# Mutating a nanobody against a bacterial SH3 domain-containing protein

The target is an SH3 domain-containing protein from Pseudomonadota.

Target sequence: MSAIIKSFLAKYKLTNLAAALVWVVLPLTAQADSGHQAQTNKDAIVRSCPNRLCPVVQTLPKGIKFSWVLAKNGFVNIADSTLWVATTDIK

Starting nanobody, numbered sequentially along the chain: QVQLQESGGGLVQPGGSLRLSCAASGSSLKIIENGWYRQAPGKQREQVATIFMNGYPKYADSVKGRFTISRDNAKNTVYLQMNSLKPEDTAVYYCNAIYFTSGSGVEQSWGQGTQVTVSS

Backbone model:
């Protein structure tokens, strides 16, 4: 679990760079965390499943912080729940 | 923090019914989602039913048509009505809540669990 999470964090950091000009593969074995931290970068649509056609169940304002572990179809699962938000809506 | 307490579990015969309750308490109850999950011995915990703040429910395929999730906002209590119970429904049932924190975050709390046993 931790190794997959650490690898995903490094990859995710690279994809979240605004300029996308620098690919930084950090050798940093950060303190073991059980998941990723994200923050909404806009008012974010939250859906009941990881698909753009799934029902909208909530909207999160910009700036909401949450943890996630699971990702599917370009969505992340909020706080190990049944709530999904597009990766384009978070940083 | 939100604290959760399940109740209503017990021993029931196949075909019987039970109603589980999950009471929420705490200093700030801005709940986004409530859920019921279950874990049988030797198995991973699985989603059973969830209810979003807008009232939309979601069910696992194995319980559709038999279980109903509902919420009483005045009591901050979520219910799971379980009908037509089968031996394979035997598990510890946990409730959870996903909620806004005072620090502009979203967090999760779990209850301690209540045992449901379906046996003749």
């Amino acid at each position: 679990m931790s190794a997959i999470i650490k690898s995903f964090l490094a990859k995710y950091k690279l994809t979240n760079l605004a300029a996308a000009l620098v690919w930084v593969v950090l050798p940093l074995t950060a303190q073991a965390d059980s998941g990723h931290q994200a923050q909404t970068n806009k008012d974010a649509i939250v859906r009941s499943c990881p698909n753009r056609l799934c029902p909208v169940v909530q909207t999160l304002p910009k700036g909401i912080k949450f943890s996630w572990v699971l990702a599917k179809n370009g969505f992340v699962n909020i706080a190990d729940s049944t709530l999904w938000v597009a990766t384009t809506d978070i940083k | 923090q939100v604290q959760l307490q399940e109740s209503g579990g017990g021993l029931v015969q196949p075909g019987g019914s039970l109603r589980l309750s999950c009471a929420a308490s705490g200093s700030s109850l801005k709940i986004i989602e409530n859920g019921w999950y279950r874990q049988a011995p030797g198995k991973q915990r699985e989603q059973v039913a969830t209810i979003f703040m807008n009232g939309y429910p979601k069910y696992a395929d194995s319980v559709k048509g038999r279980f109903t999730i509902s919420r009483d906002n005045a009591k901050n209590t979520v219910y799971l009505q379980m009908n037509s119970l089968k031996p394979e429904d035997t598990a510890v049932y946990y409730c959870n809540a996903i909620y806004f924190t005072s620090g502009s975050g979203v967090e999760q709390s779990w209850g301690q669990g209540t045992q449901v046993t379906v046996s003749s």

All structures and effects described here are predictions from a model, and real binding may differ.

## 1. G105W

The CDR3 mutation G105W gives a large predicted gain over the starting nanobody. Glycine only grazes the target's I64 and K65, whereas tryptophan lies against Q37, K65 and F66. Its neighbors in the binder, S104 and V106, form backbone hydrogen bonds with the target's K65. Replacing a flexible glycine between them may steady this pairing while adding contact surface. This design becomes the reference, the best so far, on which further mutations are made and judged.

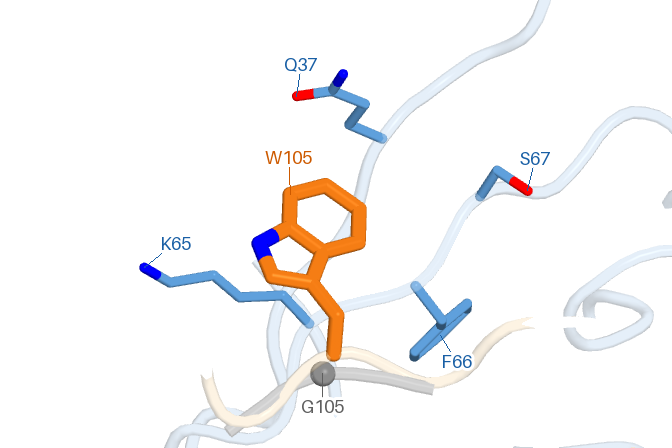
G105W beside target residues Q37, K65, F66 and S67, with the old side chain gray, the new one orange and the target's residues blue. In every panel, a dashed line is a polar contact in that particular model; the text follows the consensus of the predictions, so the two can differ.

## 2. V106W

With V106W, also in CDR3, the nanobody is far less likely to bind, by the model. In the reference, valine rests against the target's F66 and I78 while its backbone pairs with K65. The mutant cannot be placed reliably on the target. A plausible reason is that the indole ring is too large for this hydrophobic site and disrupts the backbone pairing. V106 stays.

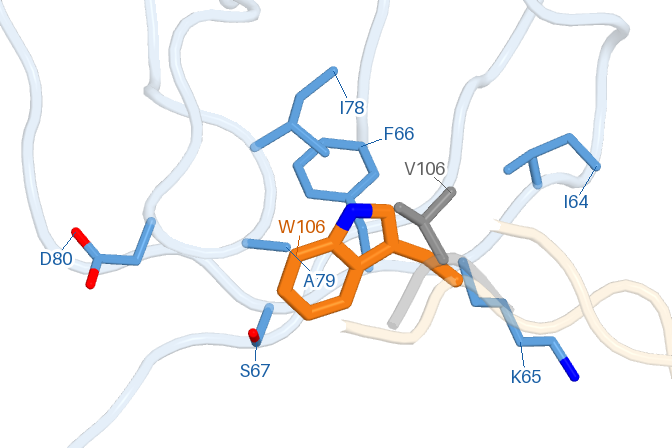
V106W laid onto the reference pose, near target residues I64, K65, F66 and I78.

## 3. T50Q and N54Y

Together, the CDR2 mutations T50Q and N54Y are predicted to be very harmful. In the reference, T50 touches the target's T82 and N54 touches V57, but the mutant has no dependable binding arrangement. Both replacements are larger and could crowd the interface, although their effects cannot be separated. Neither is kept.

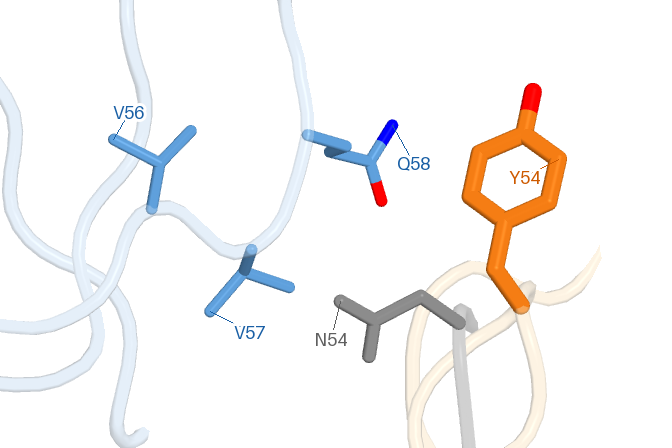
N54Y near target residues V56, V57 and Q58.

## 4. N54W and I98V

Combining N54W in CDR2 with I98V in CDR3 brings a predicted loss. Despite its size, tryptophan makes less contact with the target's V57 than asparagine does, while valine preserves the contact with S81. Elsewhere, the binder's F52 loses the target's S48 and T82, and the binder's E33 loses L83. A bulky ring may unsettle CDR2, but neither mutation is tested alone here. The reference is unchanged.

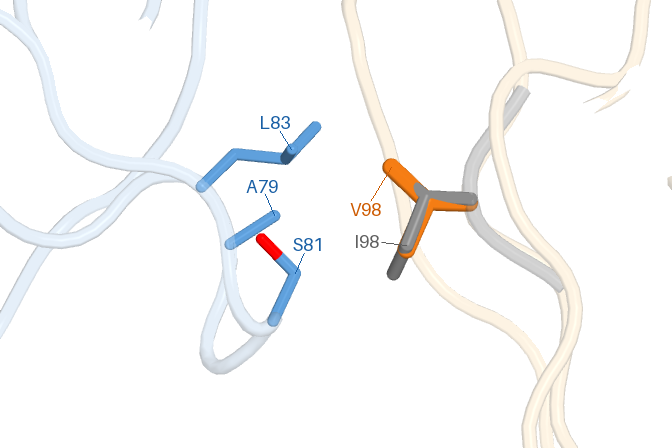
I98V near target residues A79, S81 and L83.

## 5. N54G

On its own, N54G makes the nanobody less likely to bind, by the model. Glycine gives up the contact with the target's V57, and the binder's E33 loses its hydrogen bond to the target's T82 backbone and its packing with T82 and L83. New contacts, from the binder's K58 to S48 and V106 to L60, evidently do not compensate. Asparagine may help hold CDR2 in a shape that seats the neighboring loop, and it is retained.

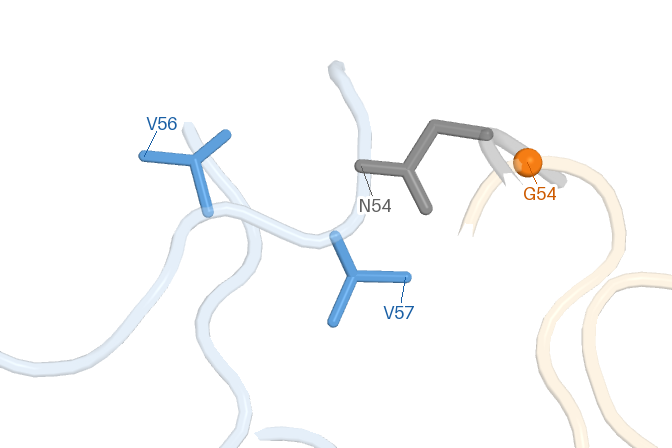
N54G near target residues V56 and V57.

## 6. I98V and V106I

The CDR3 pair I98V and V106I yields a predicted gain. Isoleucine 106 keeps the backbone pairing with the target's K65 and the contact with I78, and reaches L60 and I64 in place of F66. Valine 98 only brushes the target's S81 and L83, and the binder's Q108 gains a hydrogen bond to the A79 backbone.

One extra methyl group at 106 may fill the hydrophobic site without overfilling it, as tryptophan seems to do. The gain nevertheless belongs to the pair, and both mutations enter the new reference.

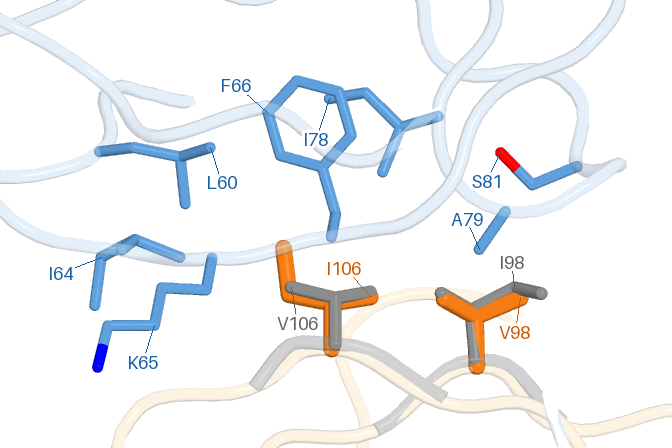
V106I and I98V, with the old binder laid onto the new pose, near target residues L60, I64, I78 and S81.

## 7. Y56V

Y56V, in CDR2, is predicted to be harmless, though no improvement. Tyrosine lies against the target's P55, which the shorter valine does not reach, and the binder's Q47 also loses contact with T82. Aromatic rings often stack well on proline, but this pairing appears to contribute little. The reference keeps Y56.

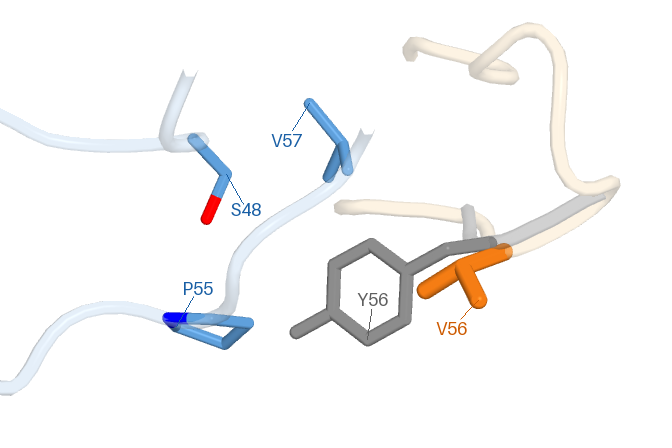
Y56V near target residues S48, P55 and V57.

## 8. E33S, N54R, S104Y and Q108W

A large predicted loss follows when E33S, N54R, S104Y and Q108W are made together across the three CDRs. Each original residue forms a hydrogen bond to the target: E33 with T82, and N54, S104 and Q108 with the backbones of V57, K65 and A79, respectively. The model finds no convincing complex for the mutant. Shortening residue 33 while enlarging the others may disturb several anchors at once, so no single mutation can be blamed. All are discarded.

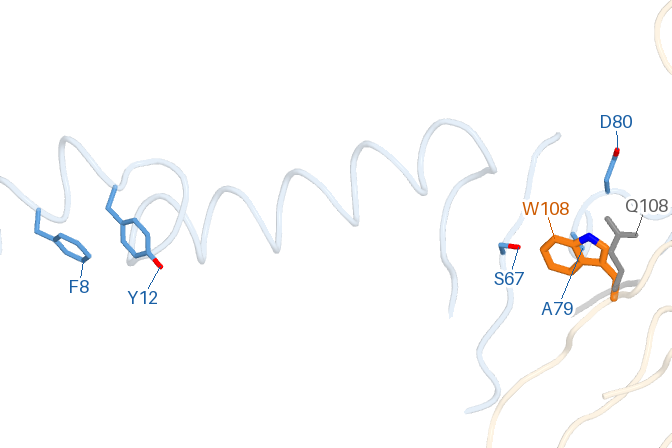
Q108W near target residues F8, Y12, S67, A79 and D80.

## 9. F52L, N54D, F100W and S104V

The design carrying F52L and N54D in CDR2, with F100W and S104V in CDR3, is much less likely to bind, by the model. Phenylalanine 52 spans the target's S48, V57, T82 and L83, but leucine retains only V57. Aspartate 54 loses asparagine's packing and hydrogen bond with V57, perhaps because its charged side chain cannot donate a hydrogen bond.

In CDR3, W100 adds the target's P61 to L60 and I64, and V104 touches K65 while keeping the backbone pairing. The nanobody settles in a different position, however, and its Q47 and Y56 leave the target. The thinner CDR2 interface may explain the loss, and the reference stands.

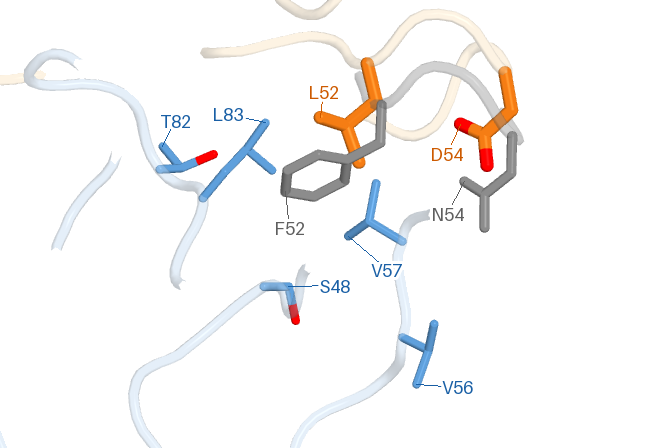
F52L and N54D near target residues S48, V57, T82 and L83.

## 10. S28G, F52Y, M53S and Q108A

The set S28G, F52Y, M53S and Q108A is predicted to be helpful. In CDR2, tyrosine 52 keeps the ring contacts with the target's S48, V57 and L83 and adds a hydrogen bond to T82. Serine 53 hydrogen-bonds to the target's Q58, which methionine merely leans against. Residue 28, in CDR1, has no lasting target contact before or after.

In CDR3, alanine 108 trades glutamine's hydrogen bond to the target's A79 for contact with D80. The binder's N96 and W110 also engage D80, and E33 reaches S81, while Q47 loses T82. Better-matched polar groups and extra room around D80 could both contribute. All four mutations are carried into the new reference.

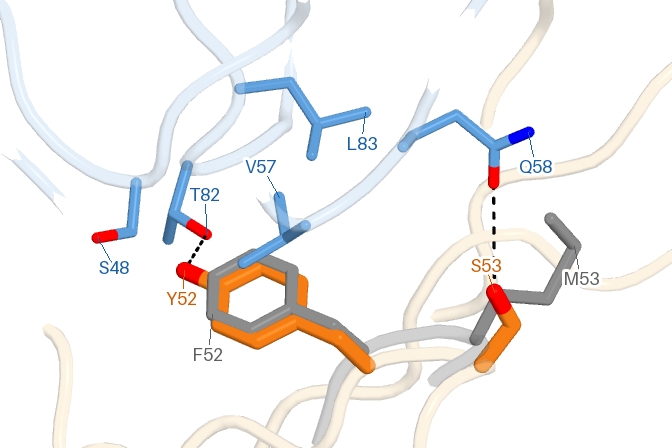
F52Y and M53S near target residues S48, V57, Q58, T82 and L83.

## 11. S53I, K58L, N96Y and W105Y

Making S53I and K58L in CDR2, with N96Y and W105Y in CDR3, results in a predicted loss. The first three remove hydrogen bonds to the target's Q58, S48 backbone and D80 backbone, respectively. I53 still touches Q58, but L58 makes no stable contact and Y96 only skims T82. Tyrosine 105 stays against the target's K65 and F66 and hydrogen-bonds to Q37.

The nanobody moves, restoring a hydrogen bond from its N54 to V57 but separating its E33 from S81 and A108 from D80. The lost polar contacts may outweigh the new ones. None of these mutations is adopted.

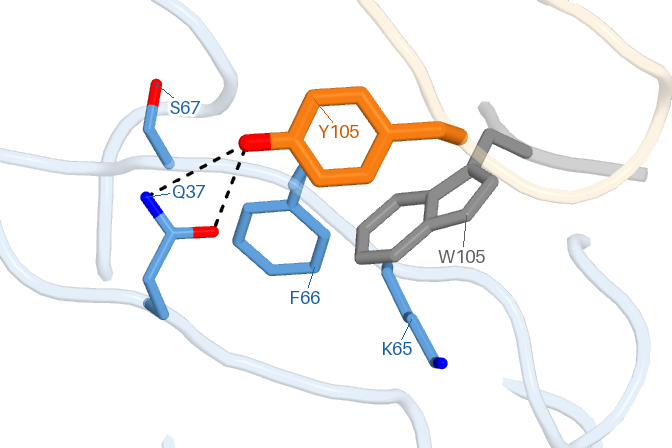
W105Y near target residues Q37, K65, F66 and S67.

## 12. S104R and E107L

S104R and E107L, both in CDR3, leave predicted binding about the same. Arginine preserves the backbone pairing with the target's K65, touches I64 and hydrogen-bonds to the K62 backbone. Residue 107 has no persistent target contact in either form. Meanwhile, the binder's N96 and A108 lose D80 and its E33 loses S81, so gains and losses may cancel. The reference remains.

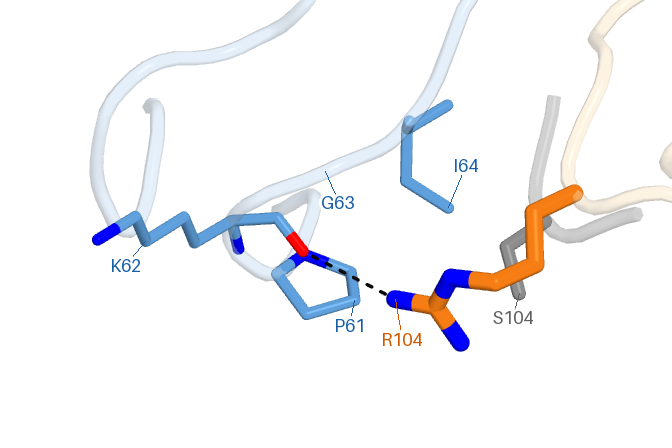
S104R near target residues P61, K62, G63 and I64.

## 13. E33R

The CDR1 charge reversal E33R is predicted to be very harmful. Glutamate sits against the target's S81, T82 and L83 and hydrogen-bonds to both the side chain and backbone of T82. Arginine keeps a hydrogen bond to T82 and contact with L83, and forms a salt bridge with D80, but loses the bond to the T82 backbone.

The nanobody is repositioned: its Y37 gains a hydrogen bond to D80, its N96 loses one, and its Y52 switches from the T82 side chain to the backbone. An attractive charge pair apparently cannot replace the fit of glutamate, an acceptor well suited to backbone NH groups. E33 stays.

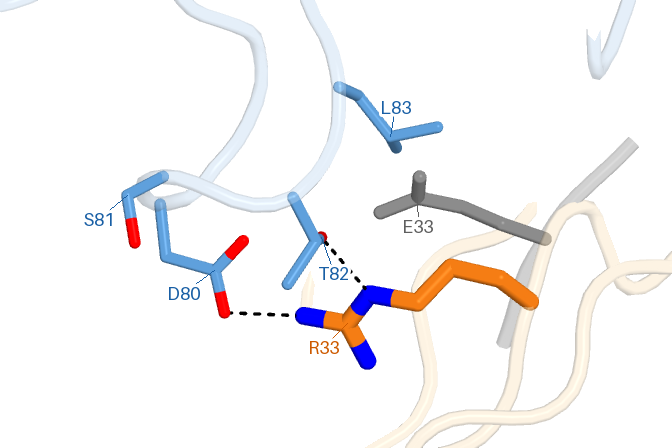
E33R near target residues D80, S81, T82 and L83.

## 14. I32L

The model finds I32L, in CDR1, essentially neutral. Leucine touches the target's Q58 and L83 just as isoleucine does, which suggests that this site accepts either branching pattern in a hydrophobic side chain of this size. The reference keeps I32.

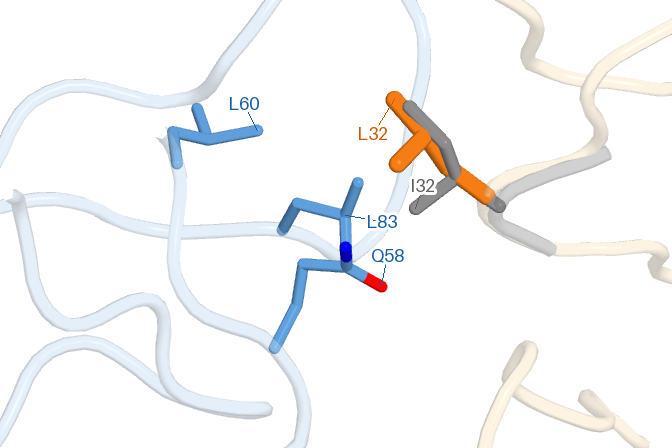
I32L near target residues Q58, L60 and L83.

## 15. F100L

With F100L in CDR3, the nanobody is about as likely to bind as the reference, by the model. Phenylalanine covers the target's L60 and I64, whereas leucine touches only I64. A smaller hydrophobic group seems sufficient, perhaps because the binder's I106 also covers this patch in the reference. The mutation is not carried forward.

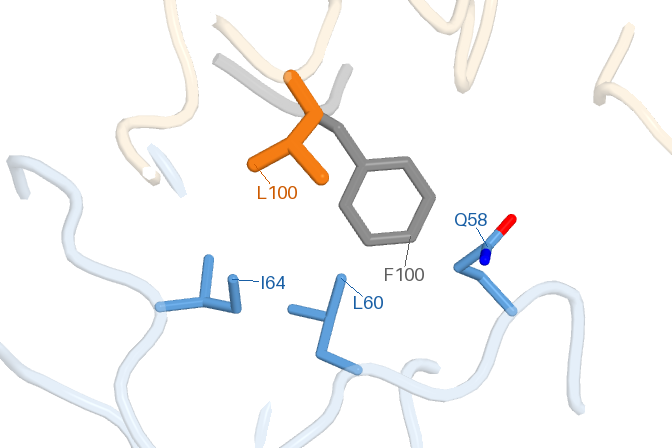
F100L near target residues Q58, L60 and I64.

## 16. W105S

W105S, in CDR3, produces no clear predicted gain or loss. Serine keeps contact with the target's K65 but gives up Q37 and F66. The binder's R45 gains a salt bridge with D80 and its F100 reaches Q58, while S53 and N96 lose their hydrogen bonds and E33 loses S81.

These contacts do not fully explain why so large a side chain is dispensable. The gain in design 1 may owe more to removing glycine than to adding a ring, or later mutations may have made the ring redundant. W105 remains in the reference.

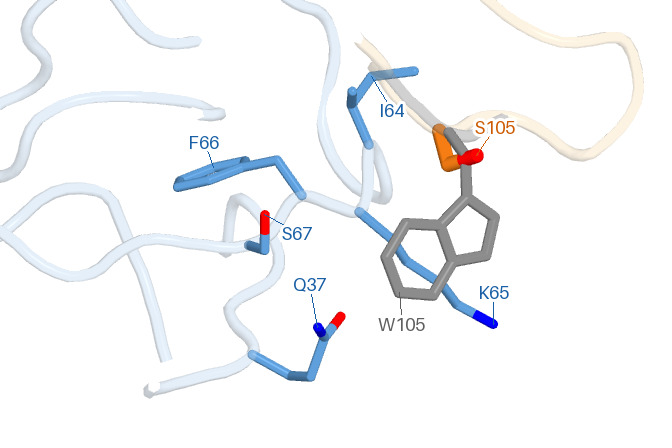
W105S near target residues Q37, I64, K65 and F66.

## What the predictions favor

Design 10 is the best overall, with a confidently modelled interface and a large predicted gain over the start. It carries S28G, F52Y, M53S, I98V, G105W, V106I and Q108A.

Final sequence: QVQLQESGGGLVQPGGSLRLSCAASGSGLKIIENGWYRQAPGKQREQVATIYSNGYPKYADSVKGRFTISRDNAKNTVYLQMNSLKPEDTAVYYCNAVYFTSGSWIEASWGQGTQVTVSS

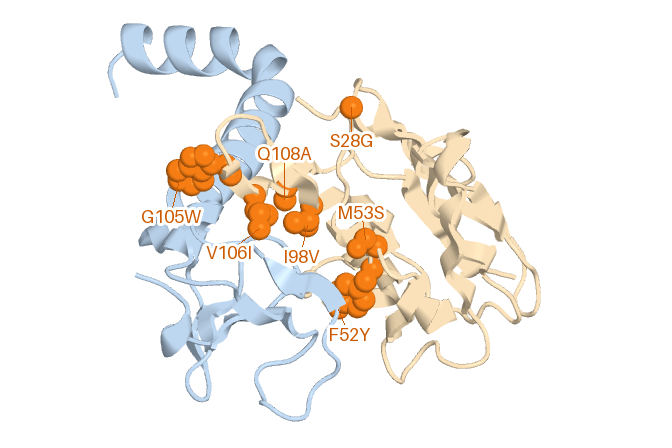
The final complex, with the target pale blue, the binder pale orange and the side chains that differ from the start as orange spheres.

Along the target strand around K65, the predictions favor backbone pairing through binder residues 104 and 106. Position 106 suits a medium, branched hydrophobic side chain, with isoleucine reaching the target's L60, I64 and I78. Position 105 does better with tryptophan than glycine, though serine serves about as well in the final background.

At the target's D80–L83 loop, they favor glutamate at binder position 33 and an aromatic ring at 52, where tyrosine also bonds to T82. Serine 53, asparagine 96 and alanine 108 accompany the best design, although their individual contributions are untested. Asparagine is preferred at 54, where every design replacing it fares worse. Positions 32, 56 and 100 tolerate the aliphatic replacements tried.

The clearest mutations to avoid are tryptophan at 106, arginine at 33 and glycine at 54. Added bulk or a new salt bridge appears to be a poor trade when it disturbs the fit around the target's K65 and T82.